Side-chain replacements in a minibinder against a Chryseobacterium lipocalin-like protein

The binder covers a surface of a Chryseobacterium lipocalin-like domain-containing protein formed by a helical stretch and neighboring strands, where hydrophobic side chains lie among lysines and polar groups. The 85-residue minibinder meets it with its second and third helices. All structures and binding outcomes here are computed, and none has been measured.

Target sequence: MKNIFLCSGILICLSFSEFQKNEFLGNWNIIDSYNIEETGVKEIALHSMIKKKITEQRSQIIFTADSIMIKQNDIISDRSKVRDLRKINRDSLVFKFDDHIASFRLKNNRTGILTVDKKAVFHIEK

Starting binder, the first baseline: MSYTKEEQRELMRELRELLGNAEKMGPDYDRQVELLLQALDVLQKIMDSPEIDEEIKAELAELDEFYDEVLAGAARNYLRQPMGR

Computed backbone of the complex, before any changes:
């Protein structure tokens, strides 16, 4: 006894649920950051000092089903809506927020790499 | 290069101005970085002097705290730029 409408609804819900119930969501600590095009000894040194402050602030990137947020000093300092989310494979997402394009690649269920605009790279972990 | 006490005093004035301007540039991270790099150059000139006046050393210690606060602000600005500036 099949209701094709009901079966279609169940399949859509299961696919959507599997996508939302994934290893990408949650609070991710920023453990390293750099800019791909950064050169020059002083620029790298300055960024190294800023990176230490990022760690001291206990900075996190937070993913929810529809948002990406930044938390610094235990306060949400920025929040943006996630748009055009597309799962490339089990370990990678591509999405947009504001005027940026991001990719998020899991290395395992506790660590990953977020790249924004093919420039800013964040190594993150739970 | 060796800087006189008066020259070291002038470099300190320039350093304070650059750091004060860098603090005011939030949320413009790129401009803030430019000013912080200039401040590092001035600081290096003072630190390269073989004889640093004792009053200047004391001022550098106080300014180090302010520099640390400006860096903390820059870290906040850096992370906010990808998120929706």
């Amino acid at each position: 006894m099949k209701n094709i409408f009901l079966c279609s609804g169940i399949l859509i819900c299961l696919s959507f649920s599997e996508f939302q119930k994934n290893e990408f969501l949650g609070n991710w600590n920023i453990i390293d950051s750099y800019n791909i095009e950064e050169t020059g000894v002083k620029e790298i040194a300055l960024h190294s000092m800023i990176k230490k402050k990022i760690t001291e602030q206990r900075s996190q990137i937070i993913f929810t089903a529809d948002s990406i947020m930044i938390k610094q000093n235990d306060i949400i300092s920025d929040r943006s809506k996630v748009r055009d989310l597309r799962k490339i494979n089990r370990d990678s997402l591509v999405f947009k927020f504001d005027d940026h394009i991001a990719s998020f690649r899991l290395k395992n269920n506790r660590t990953g790499i977020l790249t924004v605009d093919k420039k800013a790279v964040f190594h993150i972990e739970k | 290069m060796s800087y006189t006490k008066e020259e070291q005093r002038e470099l300190m004035r320039e350093l304070r101005e650059l750091l004060g301007n860098a603090e005011k540039m939030g949320p413009d991270y790129d401009r803030q970085v430019e000013l912080l790099l200039q401040a590092l150059d001035v600081l290096q000139k003072i630190m390269d002097s073989p004889e640093i006046d004792e009053e200047i050393k004391a001022e550098l210690a106080e300014l180090d705290e302010f520099y640390d606060e400006v860096l903390a602000g820059a870290a906040r600005n850096y992370l906010r730029q990808p998120m929706g500036r």

(1) Met83Arg scores far below the baseline. Near the end of binder helix 3, methionine rests against the target's Ile68, Ile70 and Phe97. Arginine yields no reliable bound arrangement, plausibly because this hydrophobic pocket cannot accommodate a charge.

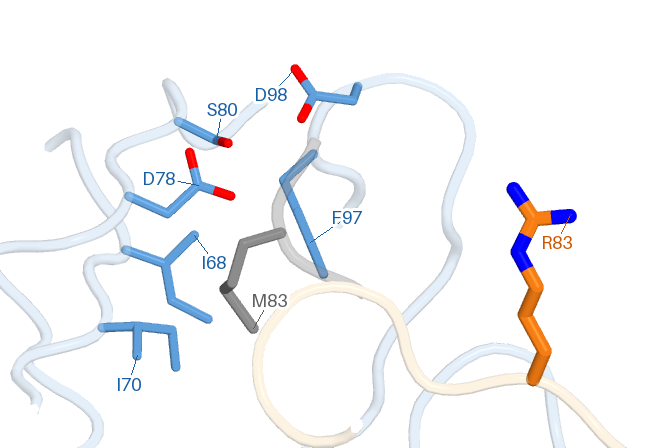
Met83Arg overlaid on the earlier pose near target Ile68, Ile70 and Phe97, with the old side chain gray, the new one orange and target residues blue. Dashes in these pictures mark polar contacts in a single prediction; the text goes by what most predictions agree on, which may be fewer bonds.

(2) Tyr29Phe, in helix 2, is disfavored by the calculation. Either ring touches target Ile50, while binder Leu40 loses contact with target Leu46. These contacts do not clearly explain why removing the hydroxyl is costly.

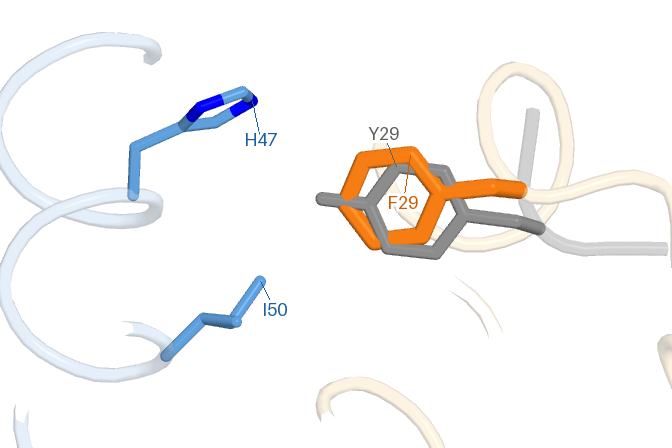
Tyr29Phe beside target His47 and Ile50.

(3) Pro82Tyr is expected to be a much stronger binder. Proline in helix 3 touches target Val116 and Phe122; tyrosine keeps both and reaches Lys119 and Ala120. Binder Met83 also gains target Ile61 and Leu114. The ring probably covers more surface, and removing proline may relax the helix end. This design becomes the baseline.

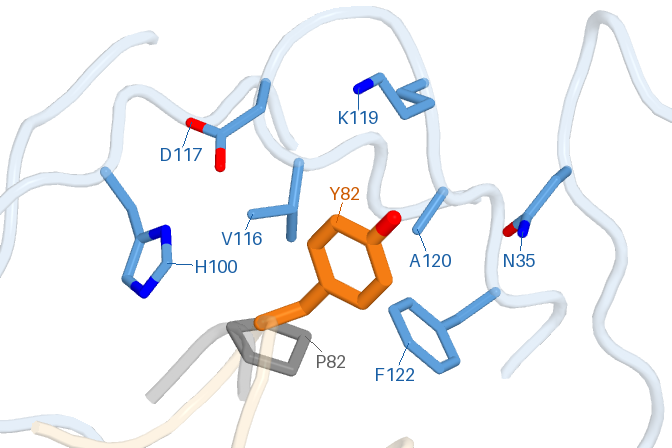
Pro82Tyr among target Val116, Lys119, Ala120 and Phe122.

(4) Val33Glu scores about level with the baseline. This helix 2 position keeps its contact with target Leu46 and adds a hydrogen bond to His47, but binder Tyr29 and Ala74 lose target Ile50. Gains and losses may cancel, and valine stays.

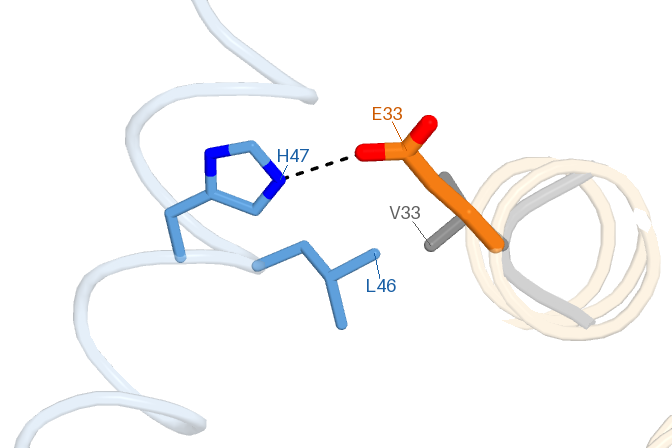
Val33Glu next to target Leu46 and His47.

(5) Asp41Lys has a negative predicted effect. The helix 2 aspartate forms a salt bridge with target Lys42. Lysine still touches that residue but puts like charges together, the likely source of the penalty.

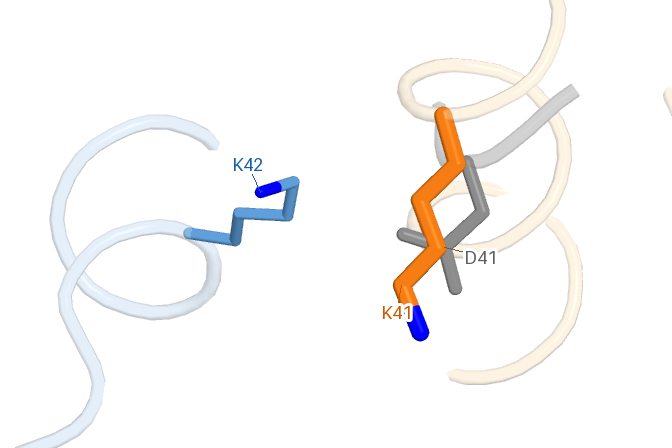
Asp41Lys facing target Lys42.

(6) Tyr67Ile/Ala75Leu/Met83Phe, all in helix 3, scores below the baseline. Binder Ile67 loses the tyrosine's contact with target Met49, while Leu75 extends from target Lys53 to Ile50 and Ile54. Phe83 stays in the pocket, exchanging target Leu114 for Phe122. Binder Tyr78 loses target Ile54, suggesting that added bulk displaces neighbors, but no single replacement can be blamed.

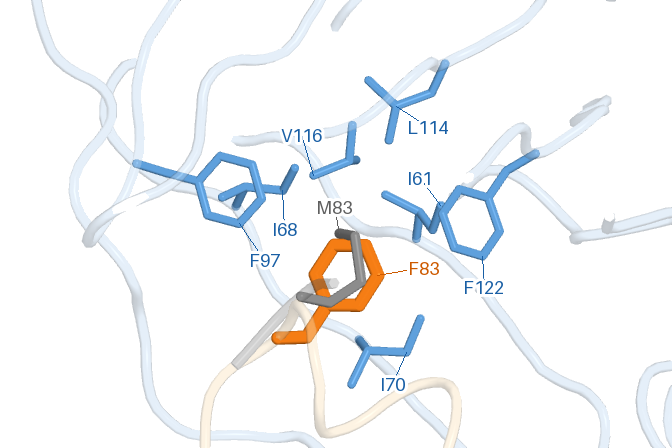
Met83Phe among target Ile61, Ile68, Ile70, Phe97 and Phe122.

(7) Asp68Trp is strongly disfavored by the calculation. The helix 3 aspartate pairs with target Lys53, whereas the tryptophan design has no dependable modelled placement. Losing the charge and introducing a large ring may both contribute.

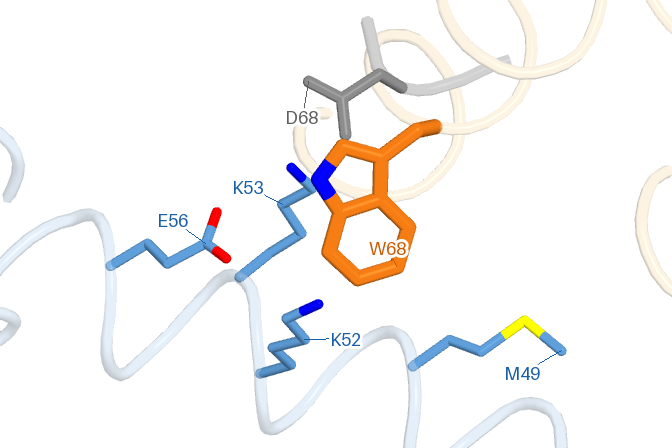
Asp68Trp overlaid on the earlier pose near target Met49, Lys52, Lys53 and Glu56.

(8) With Gln81His, the modelled interface improves. The backbone hydrogen bond from this helix 3 position to target His100 disappears, and histidine makes no persistent target contact. Elsewhere, binder Tyr82 takes over from Tyr78 in hydrogen bonding to target Asn35, and binder Ala75 and Arg85 reach target Ile54 and Asp98, respectively. The benefit appears indirect, and His81 is carried forward.

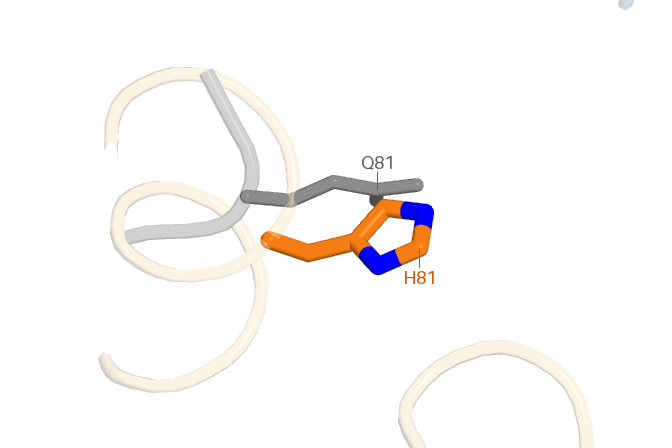
Gln81His, with no target residue close enough to be drawn.

(9) Tyr67Phe/Arg76Gln/Met83Leu scores above the baseline. Binder Phe67 retains target Met49, Gln76 settles against target Gln72 where arginine only grazed it, and Leu83 keeps methionine's current partners, target Ile61, Ile70 and Phe122. Binder Tyr78 regains its hydrogen bond to target Asn35, while Leu79 and Tyr82 add packing. Helix 3 may seat more snugly, although the individual contributions are unresolved. All three replacements enter the baseline.

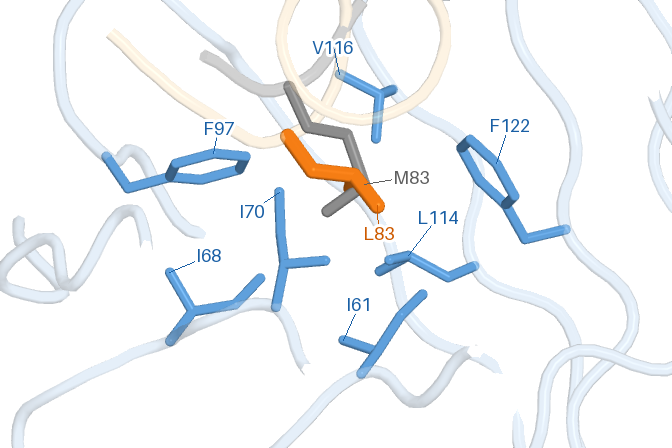
Met83Leu in the pocket lined by target Ile61, Ile70 and Phe122.

(10) With Val33Ile/Leu71Tyr/Ala74Phe, the modelled interface deteriorates sharply. All three larger side chains press on target Leu46, which of the originals only valine brushed. Meanwhile, binder Tyr29, Phe67 and Ala75 lose target Ile50, Met49 and Ile54, respectively. Together the replacements may overfill the space against the target helix.

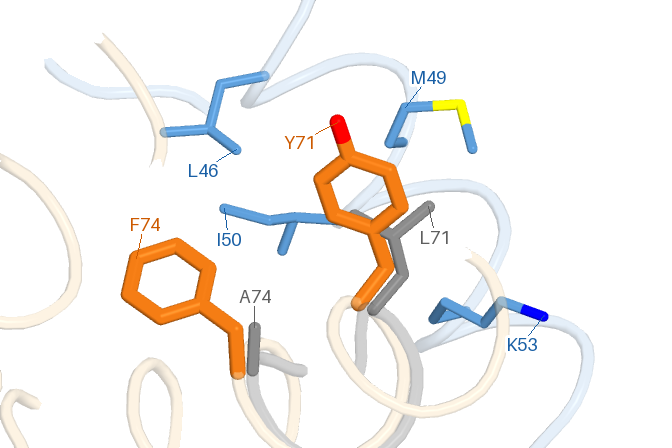
Leu71Tyr and Ala74Phe against target Leu46, Met49, Ile50 and Lys53.

(11) Leu71Ile/Ala75Val/Gly84Asp is expected to be a much weaker binder. Binder Ile71 keeps target Met49 but loses Lys53, and Val75 adds target Ile50. In the terminal loop, glycine's backbone hydrogen bond to target His100 gives way to an aspartate close to target Asp98. Charge repulsion and two β-branched residues in helix 3 are plausible causes that this design cannot separate.

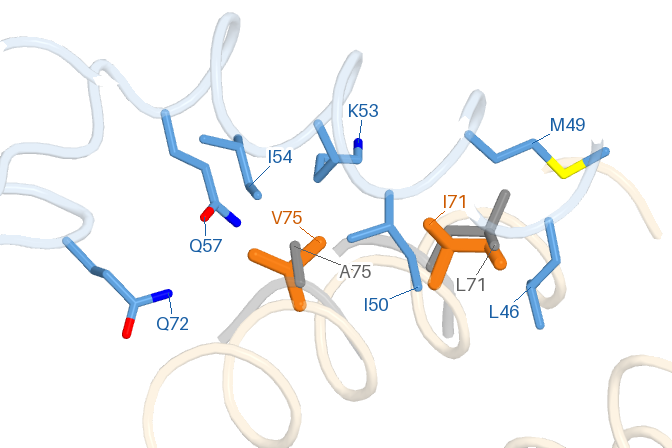
Leu71Ile and Ala75Val beside target Met49, Ile50, Lys53 and Ile54.

(12) Asp68Pro scores below the baseline. The salt bridge to target Lys53 dwindles to a glancing contact, and proline may also distort helix 3. Both replacements tried here remove the acid and lower the prediction, which suggests that the charge pair matters.

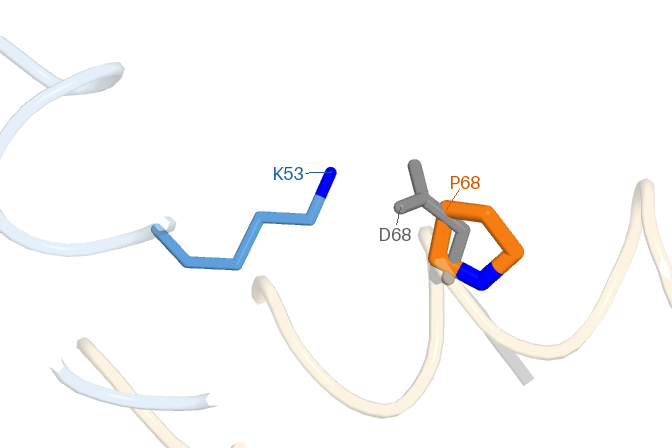
Asp68Pro opposite target Lys53.

(13) Leu83Ile leaves the predicted binding essentially unchanged. Isoleucine keeps target Ile61, Ile70 and Phe122 and adds Ile68, while binder Gly84 loses its hydrogen bond to target His100. The pocket seems to accept either aliphatic shape, and leucine is retained.

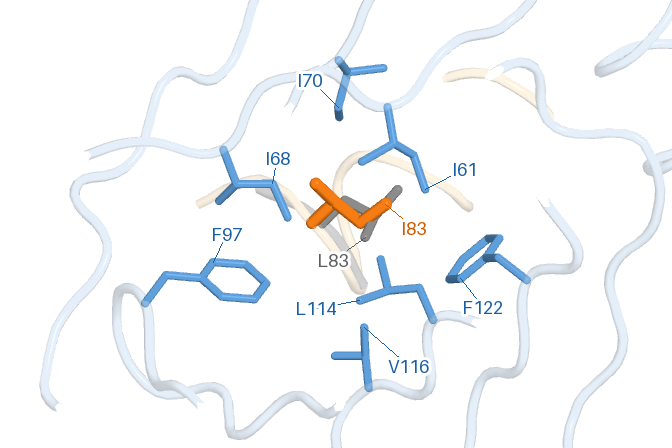
Leu83Ile among target Ile61, Ile68, Ile70 and Phe122.

(14) Ala75His/Tyr82Met/Arg85Asn has a large negative predicted effect. In the baseline, binder Ala75 fits against target Lys53 and Ile54, Tyr82 engages target Asn35, Lys119, Ala120 and Phe122, and Arg85 only skims the target. The new design cannot be placed with confidence, so crowding at 75 and loss of the ring at 82 remain conjectures.

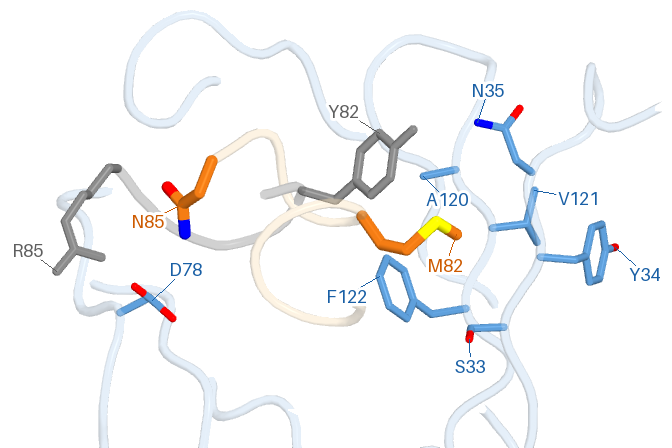
Tyr82Met and Arg85Asn near target Asn35, Asp78, Ala120 and Phe122.

(15) Leu83Tyr is heavily disfavored by the calculation. Tyrosine reaches target Phe97, Leu114 and Val116 but gives up Ile61, and binder Tyr82 loses target Phe122. Despite the added partners, a rigid ring with a polar hydroxyl probably fits this hydrophobic pocket poorly.

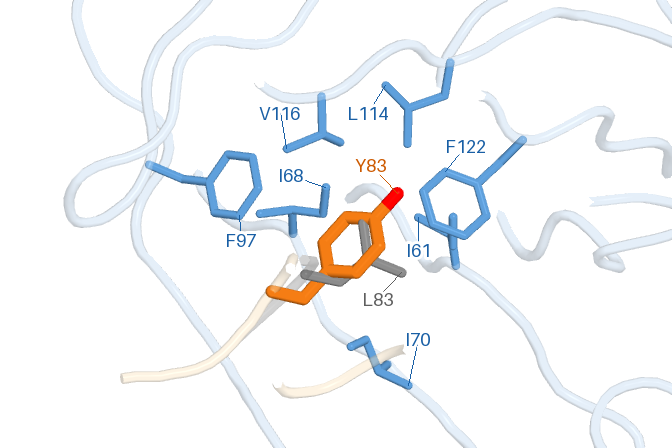
Leu83Tyr among target Ile70, Phe97, Leu114, Val116 and Phe122.

(16) Arg80Ile scores about the same as the baseline. The helix 3 arginine forms a salt bridge with target Asp78, whereas isoleucine only grazes target Ile70. A new backbone hydrogen bond from binder Arg85 to target Asp78 may compensate. Arginine stays.

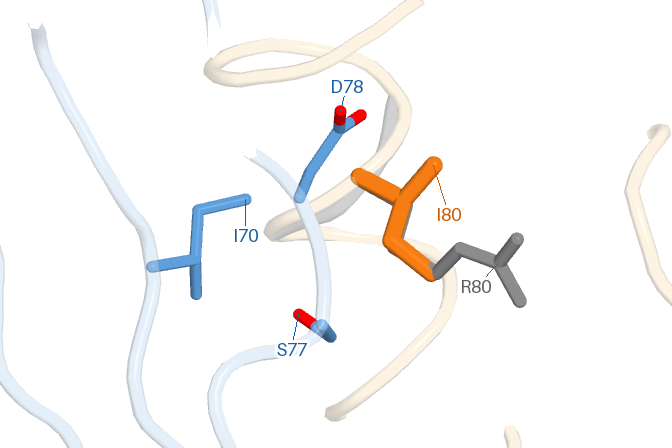
Arg80Ile near target Ile70, Ser77 and Asp78.

The best design overall is design 9, which carries Tyr67Phe/Arg76Gln/Gln81His/Pro82Tyr/Met83Leu. Its interface is modelled with confidence, and it is expected to be a much stronger binder than the start.

Final sequence: MSYTKEEQRELMRELRELLGNAEKMGPDYDRQVELLLQALDVLQKIMDSPEIDEEIKAELAELDEFFDEVLAGAAQNYLRHYLGR

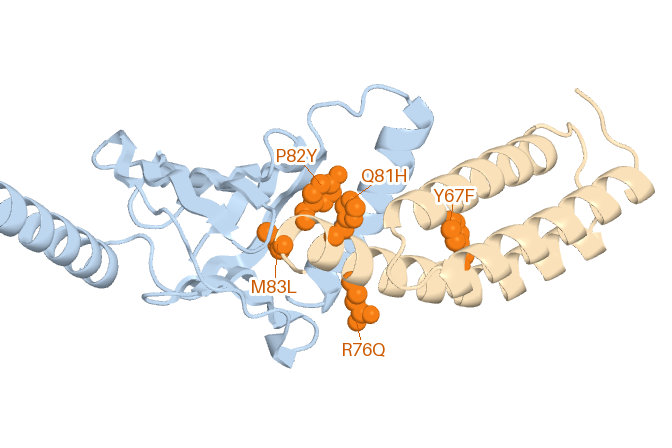
The whole final complex, with the target pale blue, the binder pale orange and side chains that differ from the start as orange spheres.

The predictions favor a binder anchored by the end of helix 3. Binder Tyr78 and Tyr82 combine ring packing with hydrogen bonds to target Asn35, and Leu79 lies against the hydrophobic strand surface. Position 83 suits an aliphatic side chain, such as leucine, isoleucine or methionine, facing target Ile61, Ile70 and Phe122. His81 is favored without steady direct contact, while Phe67 and Gln76 are supported only in combination with Leu83.

Along the target helix, the calculations favor tyrosine at binder position 29 and aspartates at 41 and 68, opposite target Lys42 and Lys53. Binder positions 33 and 80 appear more tolerant. The choices to avoid are arginine or tyrosine at 83 and loss of either aspartate. On the weaker evidence of combined replacements, the predictions also favor keeping binder Leu71, small residues at 74 and 75, and no acid at 84 near target Asp98.